# Nanobody mutations at the surface of a BadM/Rrf2 regulator

The surface covered by the binder in this study combined helices, short strands and connecting loops, with nonpolar side chains lying among charged ones. It belonged to a BadM/Rrf2 family transcriptional regulator from an unclassified Hoeflea, and the binder was a nanobody (VHH). All structures and outcomes were computed predictions, untested by experiment.

Target sequence: MRLTLHTDYAFRVLMALARAPGEVKSVDDLAREFEVSKNHLMKVAQNLTAGGFVTTVRGRHGGLRLAMAPDEINLRAVALHMEPDFNIALCFGGEDCVFLPNCRLKGVLGQAKLAFLQTLDKHNLASIL

Starting nanobody: QVQLQESGGGLVQAGGSLRLSCTTSGRTDRIIFESWFRQAPGEEREFVGAIIAIKGITYYADSVKGRFTISRDNAKNTFYLQMNSLKTEDTAVYYCAARVRNDEAGRPYRRYWGQGTQVTVSS

Co-folded model of the target and the binder:
């Protein structure tokens, strides 16, 4: 199981904002800190904003800040929001499965995905600072 | 800019069920996040659960997981809190809230609150 880079940086952005409460952090500063392109991080920020997790502040000293208290930000909710699908194998996404419709591997991988999400569901952003 | 109205509160016996409704009006097209909170007498306001508007992802506080469910009816501009297996500890005033994308330049993200509805769970 691997989170996309997009989701990984979403968690990094959220943690950085939570550790500096009340501060606005520029996308440039965050991109420099994470050693990632500004364009990539802007797309991450747009998606976080669409989910209500962060808000933007316009202007020369603008950037990002949290739109929710850290204890209101569930880690499972962030992962599900940021991930386009969350498929472990091609057959979860509606692709043809070479192992047939009754593939036992799909069943086991489904259980692993559920366990992964259940673990995230037990934590909020405040619990991982 | 957004108004919220709770309904459906009342008295229910422990182990029972109750469904709260929150009807939204005004600039509802800007709502990105809807949530439920509760406050028992002498307690701080407590997060209960939320729904993210764009994908309908729901999540809940540990104290209510598996018992409470949030859903939304877009046609009615209404979201719901279905409360099952109620306990006396669930007695509180329940508030709905919405977080709204602010389109005006430089204005902060805003949260709007309903007036609250009383839920009383008797043993």
């Amino acid at each position: 199981m691997r989170l996309t880079l997009h989701t990984d940086y979403a968690f990094r952005v959220l943690m950085a904002l939570a550790r500096a409460p009340g501060e606005v952090k520029s996308v440039d500063d965050l991109a420099r800190e994470f050693e990632v392109s500004k364009n990539h991080l802007m797309k991450v920020a747009q998606n976080l904003t669409a989910g209500g997790f962060v808000t933007t502040v316009r202007g020369r000293h603008g950037g990002l800040r949290l739109a929710m208290a850290p204890d209101e930000i569930n880690l499972r909710a962030v992962a599900l929001h940021m991930e386009p699908d969350f498929n472990i194998a091609l057959c979860f996404g509606g692709e043809d499965c070479v192992f047939l419709p009754n593939c036992r591997l799909k069943g086991v991988l489904g259980q692993a995905k559920l366990a992964f999400l259940q673990t995230l569901d037990k934590h909020n952003l405040a619990s991982i600072l | 800019q957004v108004q919220l109205q709770e309904s459906g509160g009342g008295l229910v016996q422990a182990g029972g069920s109750l469904r709260l409704s929150c009807t939204t009006s005004g600039r509802t097209d800007r709502i990105i996040f809807e949530s439920w909170f509760r406050q028992a007498p002498g307690e701080e306001r407590e997060f209960v659960g939320a729904i993210i508007a764009i994908k309908g992802i729901t999540y809940y506080a540990d104290s209510v997981k598996g018992r409470f469910t949030i859903s939304r009816d877009n046609a009615k501009n209404t979201f719901y809190l279905q409360m099952n297996s109620l306990k006396t500890e669930d007695t509180a005033v329940y508030y709905c809230a919405a977080r709204v994308r602010n389109d005006e330049a430089g204005r902060p993200y805003r949260r709007y609150w309903g007036q609250g509805t009383q839920v009383t769970v008797s043993s």

Residues were numbered sequentially along each chain, without an antibody numbering scheme. Each candidate was made from the running best, initially the starting nanobody, and compared with it. All mutations lay in the binder's three recognition loops, CDR1, CDR2 and CDR3.

## Y59N+R99F+Y109L+R111G

With Y59N+R99F+Y109L+R111G, the predicted affinity for the target fell. The mutations took an aromatic ring from CDR2 and two positive charges from CDR3. Neither this candidate nor the starting nanobody could be placed reliably on the target, so no contact explained the decline.

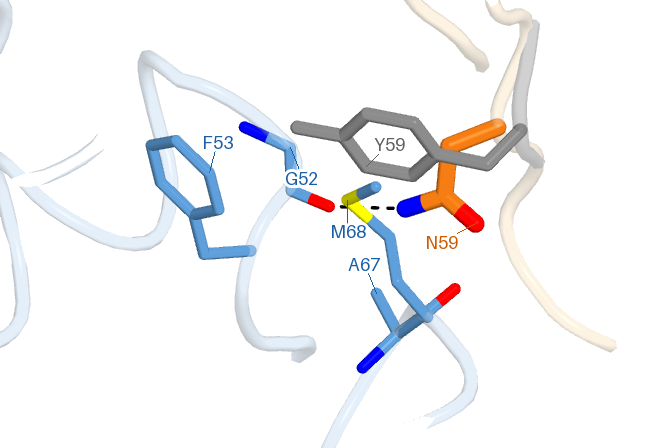
Y59N is shown near target G52, F53, A67 and M68, with the old binder laid onto the new pose, the old side chain gray, the new one orange and target residues blue. In every panel, a dashed line is a polar contact in that particular model; the text counts only contacts that most of the models share.

## I54L+I57Q+Y59S+Y109M

Here I54L+I57Q+Y59S+Y109M lowered predicted binding. CDR2 became more polar at positions 57 and 59, while CDR3 exchanged a ring for a flexible methionine. Lost nonpolar surface may have mattered, but both poses were too uncertain to tell.

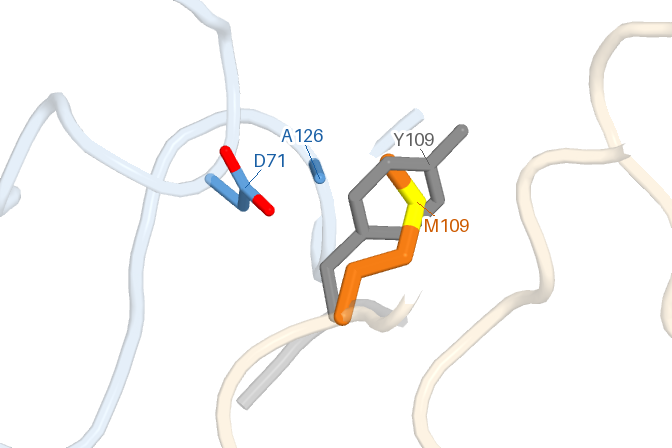
Y109M is shown with target D71 and A126, the old binder laid onto the new pose.

## K55L+Y59Q

Within the binder, the K55L+Y59Q change decreased its computed affinity for the target. CDR2 gave up a positive charge and an aromatic ring together, and without a dependable pose neither loss could be tied to a contact.

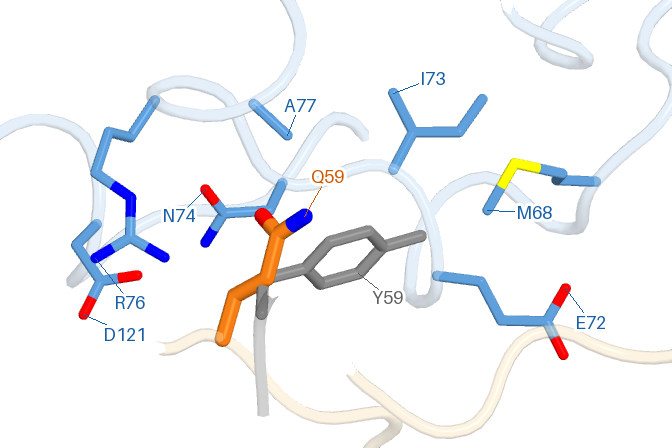
Y59Q is shown among target M68, E72, N74, R76 and A77.

## D29S+R99L+D103K+A105S

When D29S+R99L+D103K+A105S was introduced, the modelled complex was weaker. CDR1 lost an acid, while CDR3 lost an arginine, reversed a negative charge and gained a hydroxyl. The binder's placement remained unresolved, as did the cause.

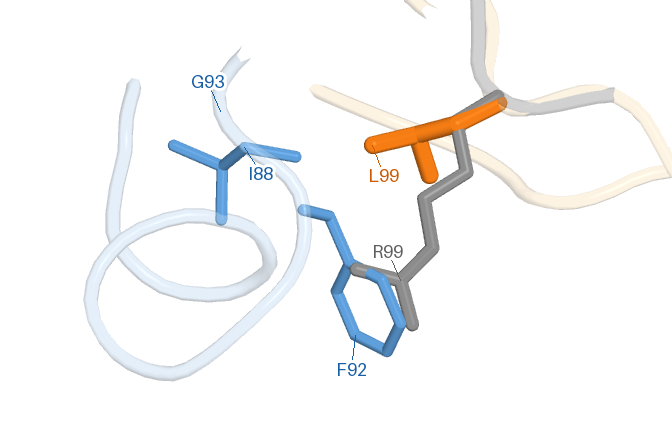
R99L is shown with target I88, F92 and G93, the old binder laid onto the new pose.

## F33Y

With F33Y, the expected affinity fell. This mutation added only a hydroxyl to a CDR1 ring. Such a group can be costly to bury without a hydrogen-bond partner, but no trustworthy pose showed whether that happened.

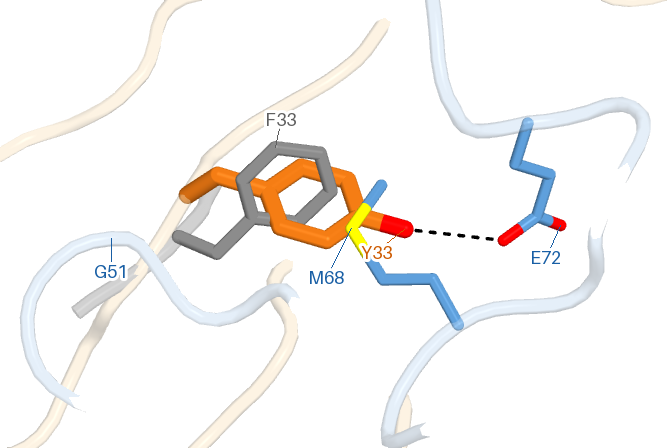
F33Y is shown beside target G51, M68 and E72.

## R99L+A105S

Here R99L+A105S lowered computed binding. This CDR3 pair was thus unfavorable even without D29S and D103K, although there were again no reliable contacts to interpret. The starting nanobody remained the running best.

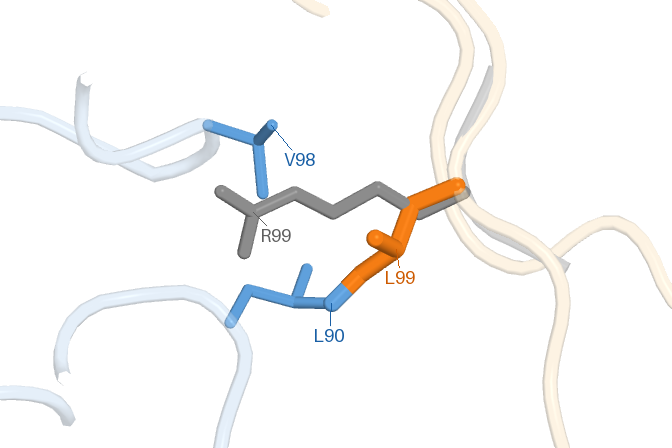
R99L is shown with target L90 and V98, the old binder laid onto the new pose.

## R107E

Within the binder, the R107E change increased its predicted affinity, and the candidate became the running best. The nanobody now took a defined pose, with CDR2 against the target's helical residues A50, A77, L80 and H81.

Binder E107 itself, in CDR3, made no persistent contact with the target. The benefit of reversing this charge was therefore probably indirect, perhaps arising from loop shape or longer-range electrostatics.

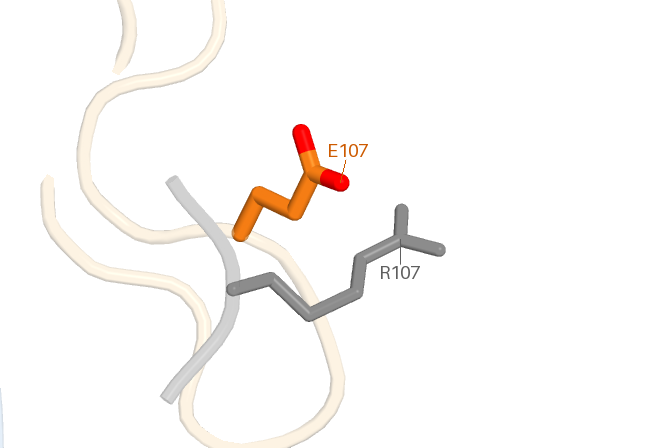
R107E is shown with no target residue close enough to be drawn.

## K55T+T58D+N102E+P108V

When K55T+T58D+N102E+P108V was introduced, the predicted complex was weaker and its pose became uncertain. Binder K55 had formed hydrogen bonds to the backbone of target L80, H81 and E83, whereas T58, N102 and P108 had only grazed target R76, T56 and T55, respectively.

Lysine suits the end of a helix, where exposed carbonyl oxygens can accept hydrogen bonds from its amino group. The short, neutral threonine was thus a plausible cause, though it was not tested alone.

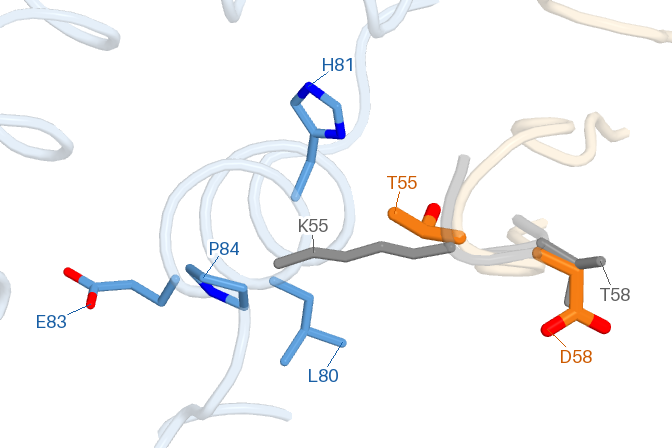
K55T+T58D is shown with target L80, H81, E83 and P84.

## F33R

With F33R, the modelled affinity fell. Binder F33 had rested against target M68, a favorable pairing of an aromatic ring with a sulfur-containing side chain. Arginine left no well-defined pose, suggesting that this nonpolar contact tolerated a charge poorly.

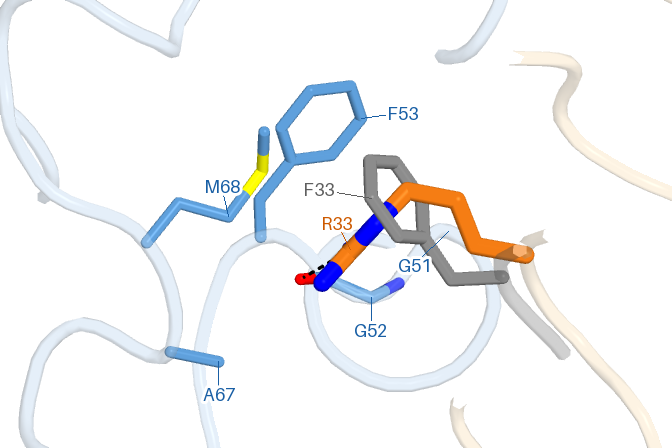
F33R is shown near target G51, G52, F53, A67 and M68.

## I52L+Y59N+R99N+N102D

Here I52L+Y59N+R99N+N102D lowered predicted binding and left the pose in doubt. Binder I52 had lain against target G51 and F53, while Y59 had hydrogen-bonded to the backbone of target E72 and covered target N74 and A77. In CDR3, R99 had leaned on target A67 and N102 had brushed target T56.

Asparagine probably lacked the reach to replace tyrosine or arginine, but the individual effects could not be separated.

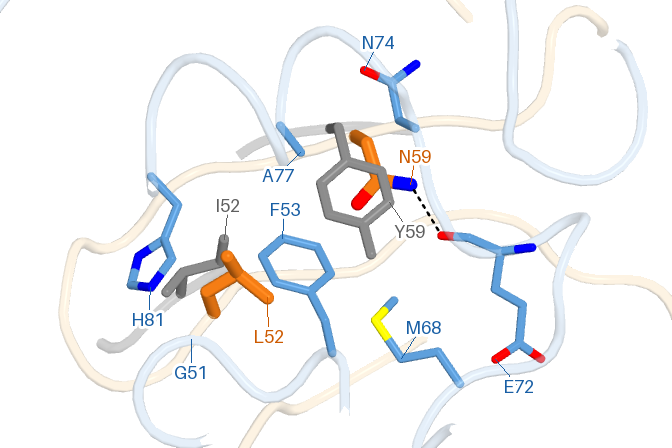
I52L+Y59N is shown with target G51, F53, E72, N74 and A77.

## I54L+Y59D+R99K+R111I

Within the binder, the I54L+Y59D+R99K+R111I change decreased its expected affinity, and no clear pose remained. Binder I54 and R99 had contacted target A50 and A67, respectively, and both Y59 and R111 had engaged target E72, the latter through a salt bridge. Isoleucine could not retain that bridge, and an aspartate at position 59 may have been repelled by the same glutamate.

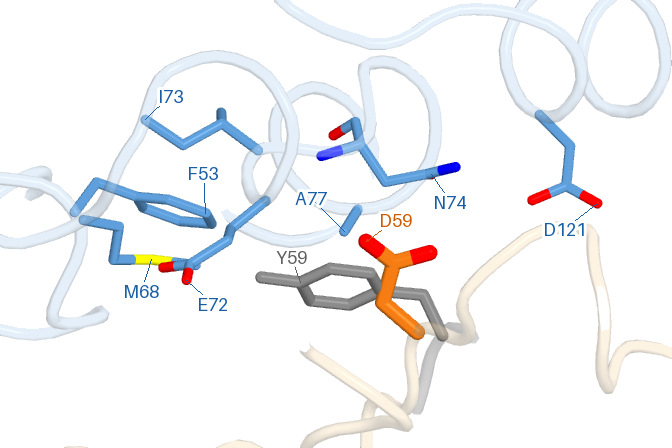
Y59D is shown near target E72, N74 and A77, the variant laid onto the earlier design's pose.

## F33Y+R111N

When F33Y+R111N was introduced, the computed complex was far weaker, with no reliable placement. The mutations altered the ring that had met target M68 and removed the charge that had paired with target E72. Loss of the salt bridge was a reasonable suspect, but F33Y alone had also been unfavorable in the starting nanobody. The R107E candidate remained the running best.

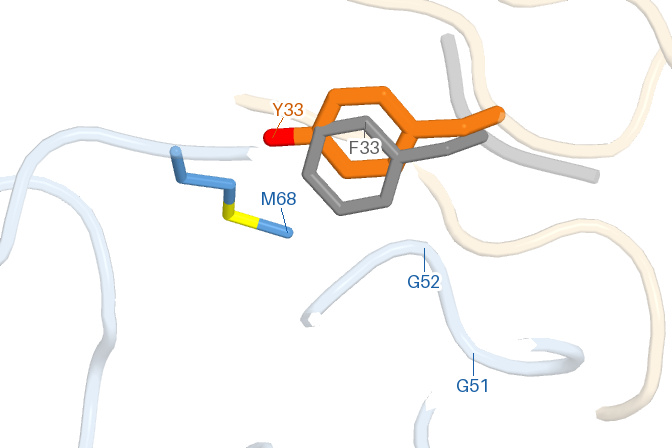
F33Y is shown beside target G51, G52 and M68.

## N102D+Y109A

With N102D+Y109A, the predicted affinity rose sharply, and both mutations joined R107E in the running best. Binder N102 had made marginal contact with target T56, and Y109 had lain against target R65. Neither replacement held a steady contact, so new interactions at these positions did not explain the gain.

Removing a bulky ring may have let CDR3 settle more easily, or the aspartate may have complemented nearby target arginines. Neither mutation was tested alone.

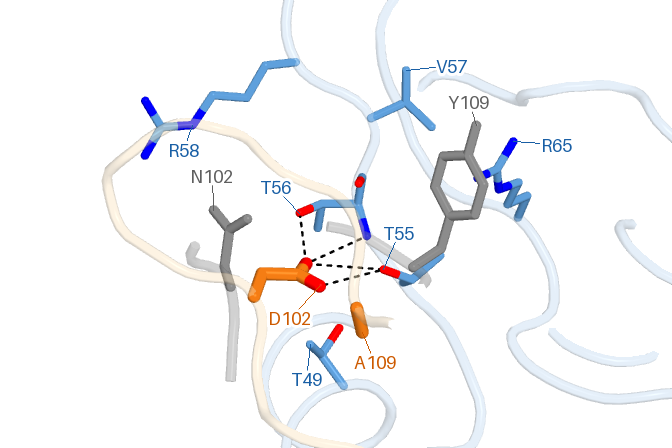
N102D+Y109A is shown with target T55, T56, R58 and R65.

## I57V+R99Y+D102E+R111T

Here I57V+R99Y+D102E+R111T greatly lowered modelled binding, and the pose became unreliable. Binder I57 had fitted against target A77, L80 and H81, R99 had touched target A67, and R111 had paired with target E72. Binder D102 had lacked a regular partner. Valine offered less nonpolar surface and threonine no charge, so the candidate may have weakened two separate attachments at once.

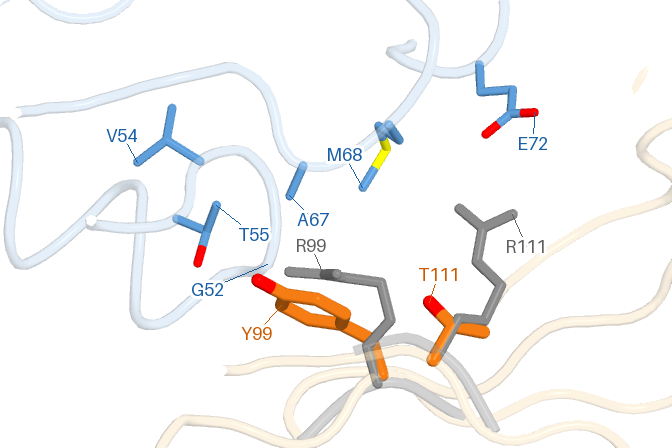
R99Y+R111T is shown near target G52, A67, M68 and E72, the variant laid onto the earlier design's pose.

## R30S+F33Y+E34M+G106E

Within the binder, the R30S+F33Y+E34M+G106E change increased its computed affinity, and all four mutations entered the running best. Binder Y33 kept the contact that phenylalanine had made with target M68, while positions 30, 34 and 106 had no lasting target contact before or after. Elsewhere, binder A109 came to rest on target T55 and A67, and R99 lost its contact with that alanine.

These shifts suggested a rearrangement of CDR3. Given its earlier results, F33Y may have depended on its new surroundings or simply been tolerated alongside helpful mutations.

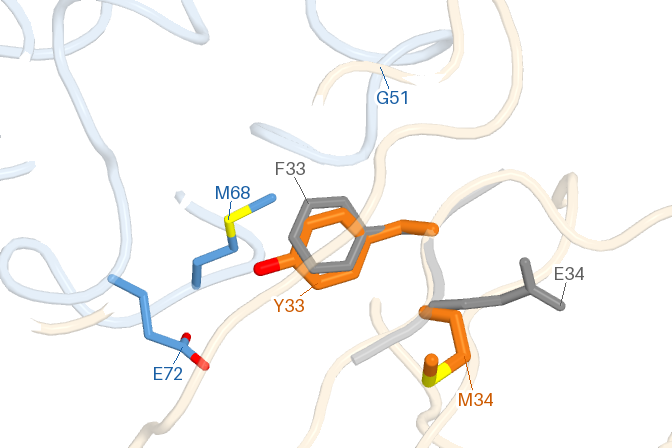
F33Y+E34M is shown with target G51, M68 and E72.

## I54S+K55D+I57D+P108I

When I54S+K55D+I57D+P108I was introduced, the predicted complex was much weaker and lost its defined pose. Binder I54 had covered target A50, I57 had covered target A77, L80 and H81, and P108 had skimmed target T55, T56 and R65.

Aspartate could not donate the hydrogen bonds that K55 had made to the target backbone, and both isoleucines gave way to polar residues. Together, these changes probably spoiled the fit of CDR2.

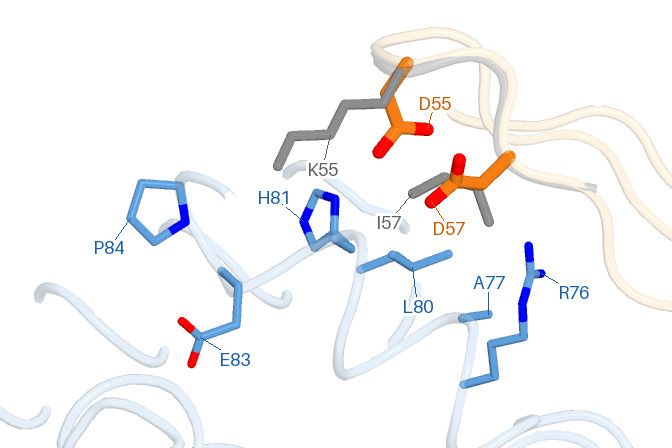
K55D+I57D is shown near target A77, L80, H81 and E83, the variant laid onto the earlier design's pose.

## I54R+R99L

With I54R+R99L, the expected affinity fell steeply, although a pose could still be assigned. Binder R54 did not maintain the isoleucine's contact with target A50. Binder L99 still touched target G52 and also reached target A67, but lost the hydrogen bond that R99 had made to the G52 backbone.

Binder A109 also parted from target T55 and A67, while E106 gained a contact with target R58. The new packing apparently failed to compensate for these losses.

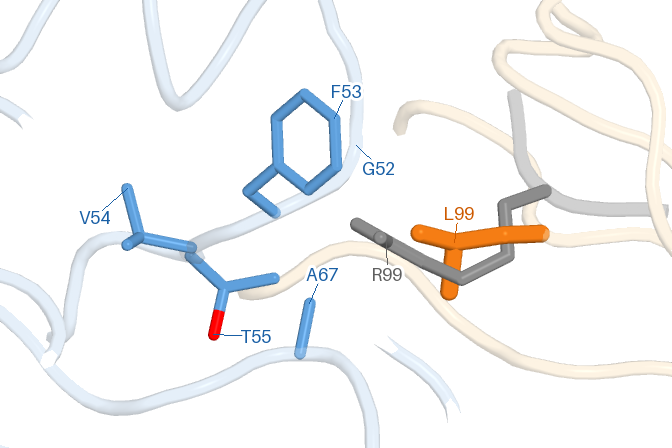
R99L is shown with target G52, F53, V54, T55 and A67.

## Y33S+I52E+D102S+A105S

Here Y33S+I52E+D102S+A105S greatly lowered predicted binding, leaving no dependable pose. Serine removed the ring that had met target M68, and glutamate replaced the isoleucine that had lain on target G51 and F53. Binder D102 had only grazed target T55 and A105 had had no steady partner, so the two nonpolar losses were the likelier causes.

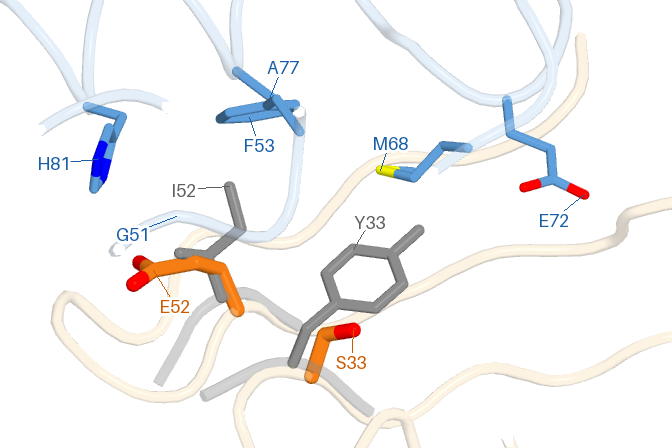
Y33S+I52E is shown near target G51, F53 and M68.

## The overall best and the target's preferences

The overall best carried R30S+F33Y+E34M+N102D+G106E+R107E+Y109A. It was predicted to bind far better than the starting nanobody, with a confidently modelled interface.

Final nanobody: QVQLQESGGGLVQAGGSLRLSCTTSGRTDSIIYMSWFRQAPGEEREFVGAIIAIKGITYYADSVKGRFTISRDNAKNTFYLQMNSLKTEDTAVYYCAARVRDDEAEEPARRYWGQGTQVTVSS

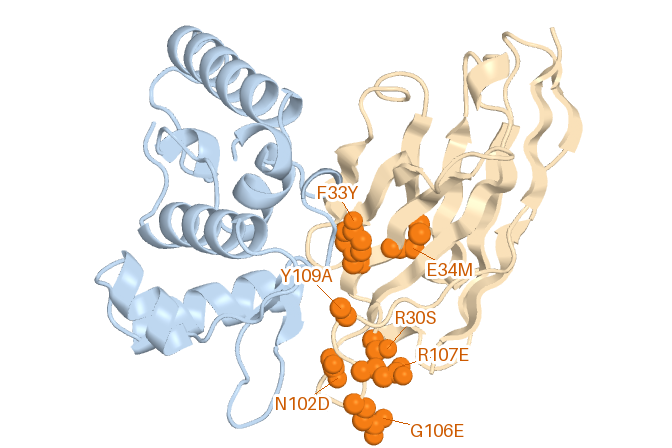
The whole final complex is shown with the target pale blue, the binder pale orange and side chains that differ from the start as orange spheres.

The predictions favored a largely nonpolar CDR2, with I52 on target G51 and F53, I54 on target A50, and I57 on target A77, L80 and H81. CDR1 extended this surface with I32 on target G52 and an aromatic ring at position 33 on target M68.

They also favored long hydrogen-bond donors that reached the target backbone: binder K55 to L80, H81 and E83, binder Y59 to E72, and binder R99 to G52. Positive side chains at binder positions 111 and 65 formed salt bridges with target E72 and D121, respectively. Framework F47 rested on target E72, and binder T58 added a backbone hydrogen bond with target R76. In CDR3, the preferred combination held a small alanine at 109 and acids at 102, 106 and 107, although those acids made no firm contacts.

The predictions disfavored candidates that put charges at binder positions 33, 52, 54 or 57, or replaced K55, Y59, R99 or R111. Most such mutations were tested in groups, so the evidence supported this overall pattern more firmly than any single rule.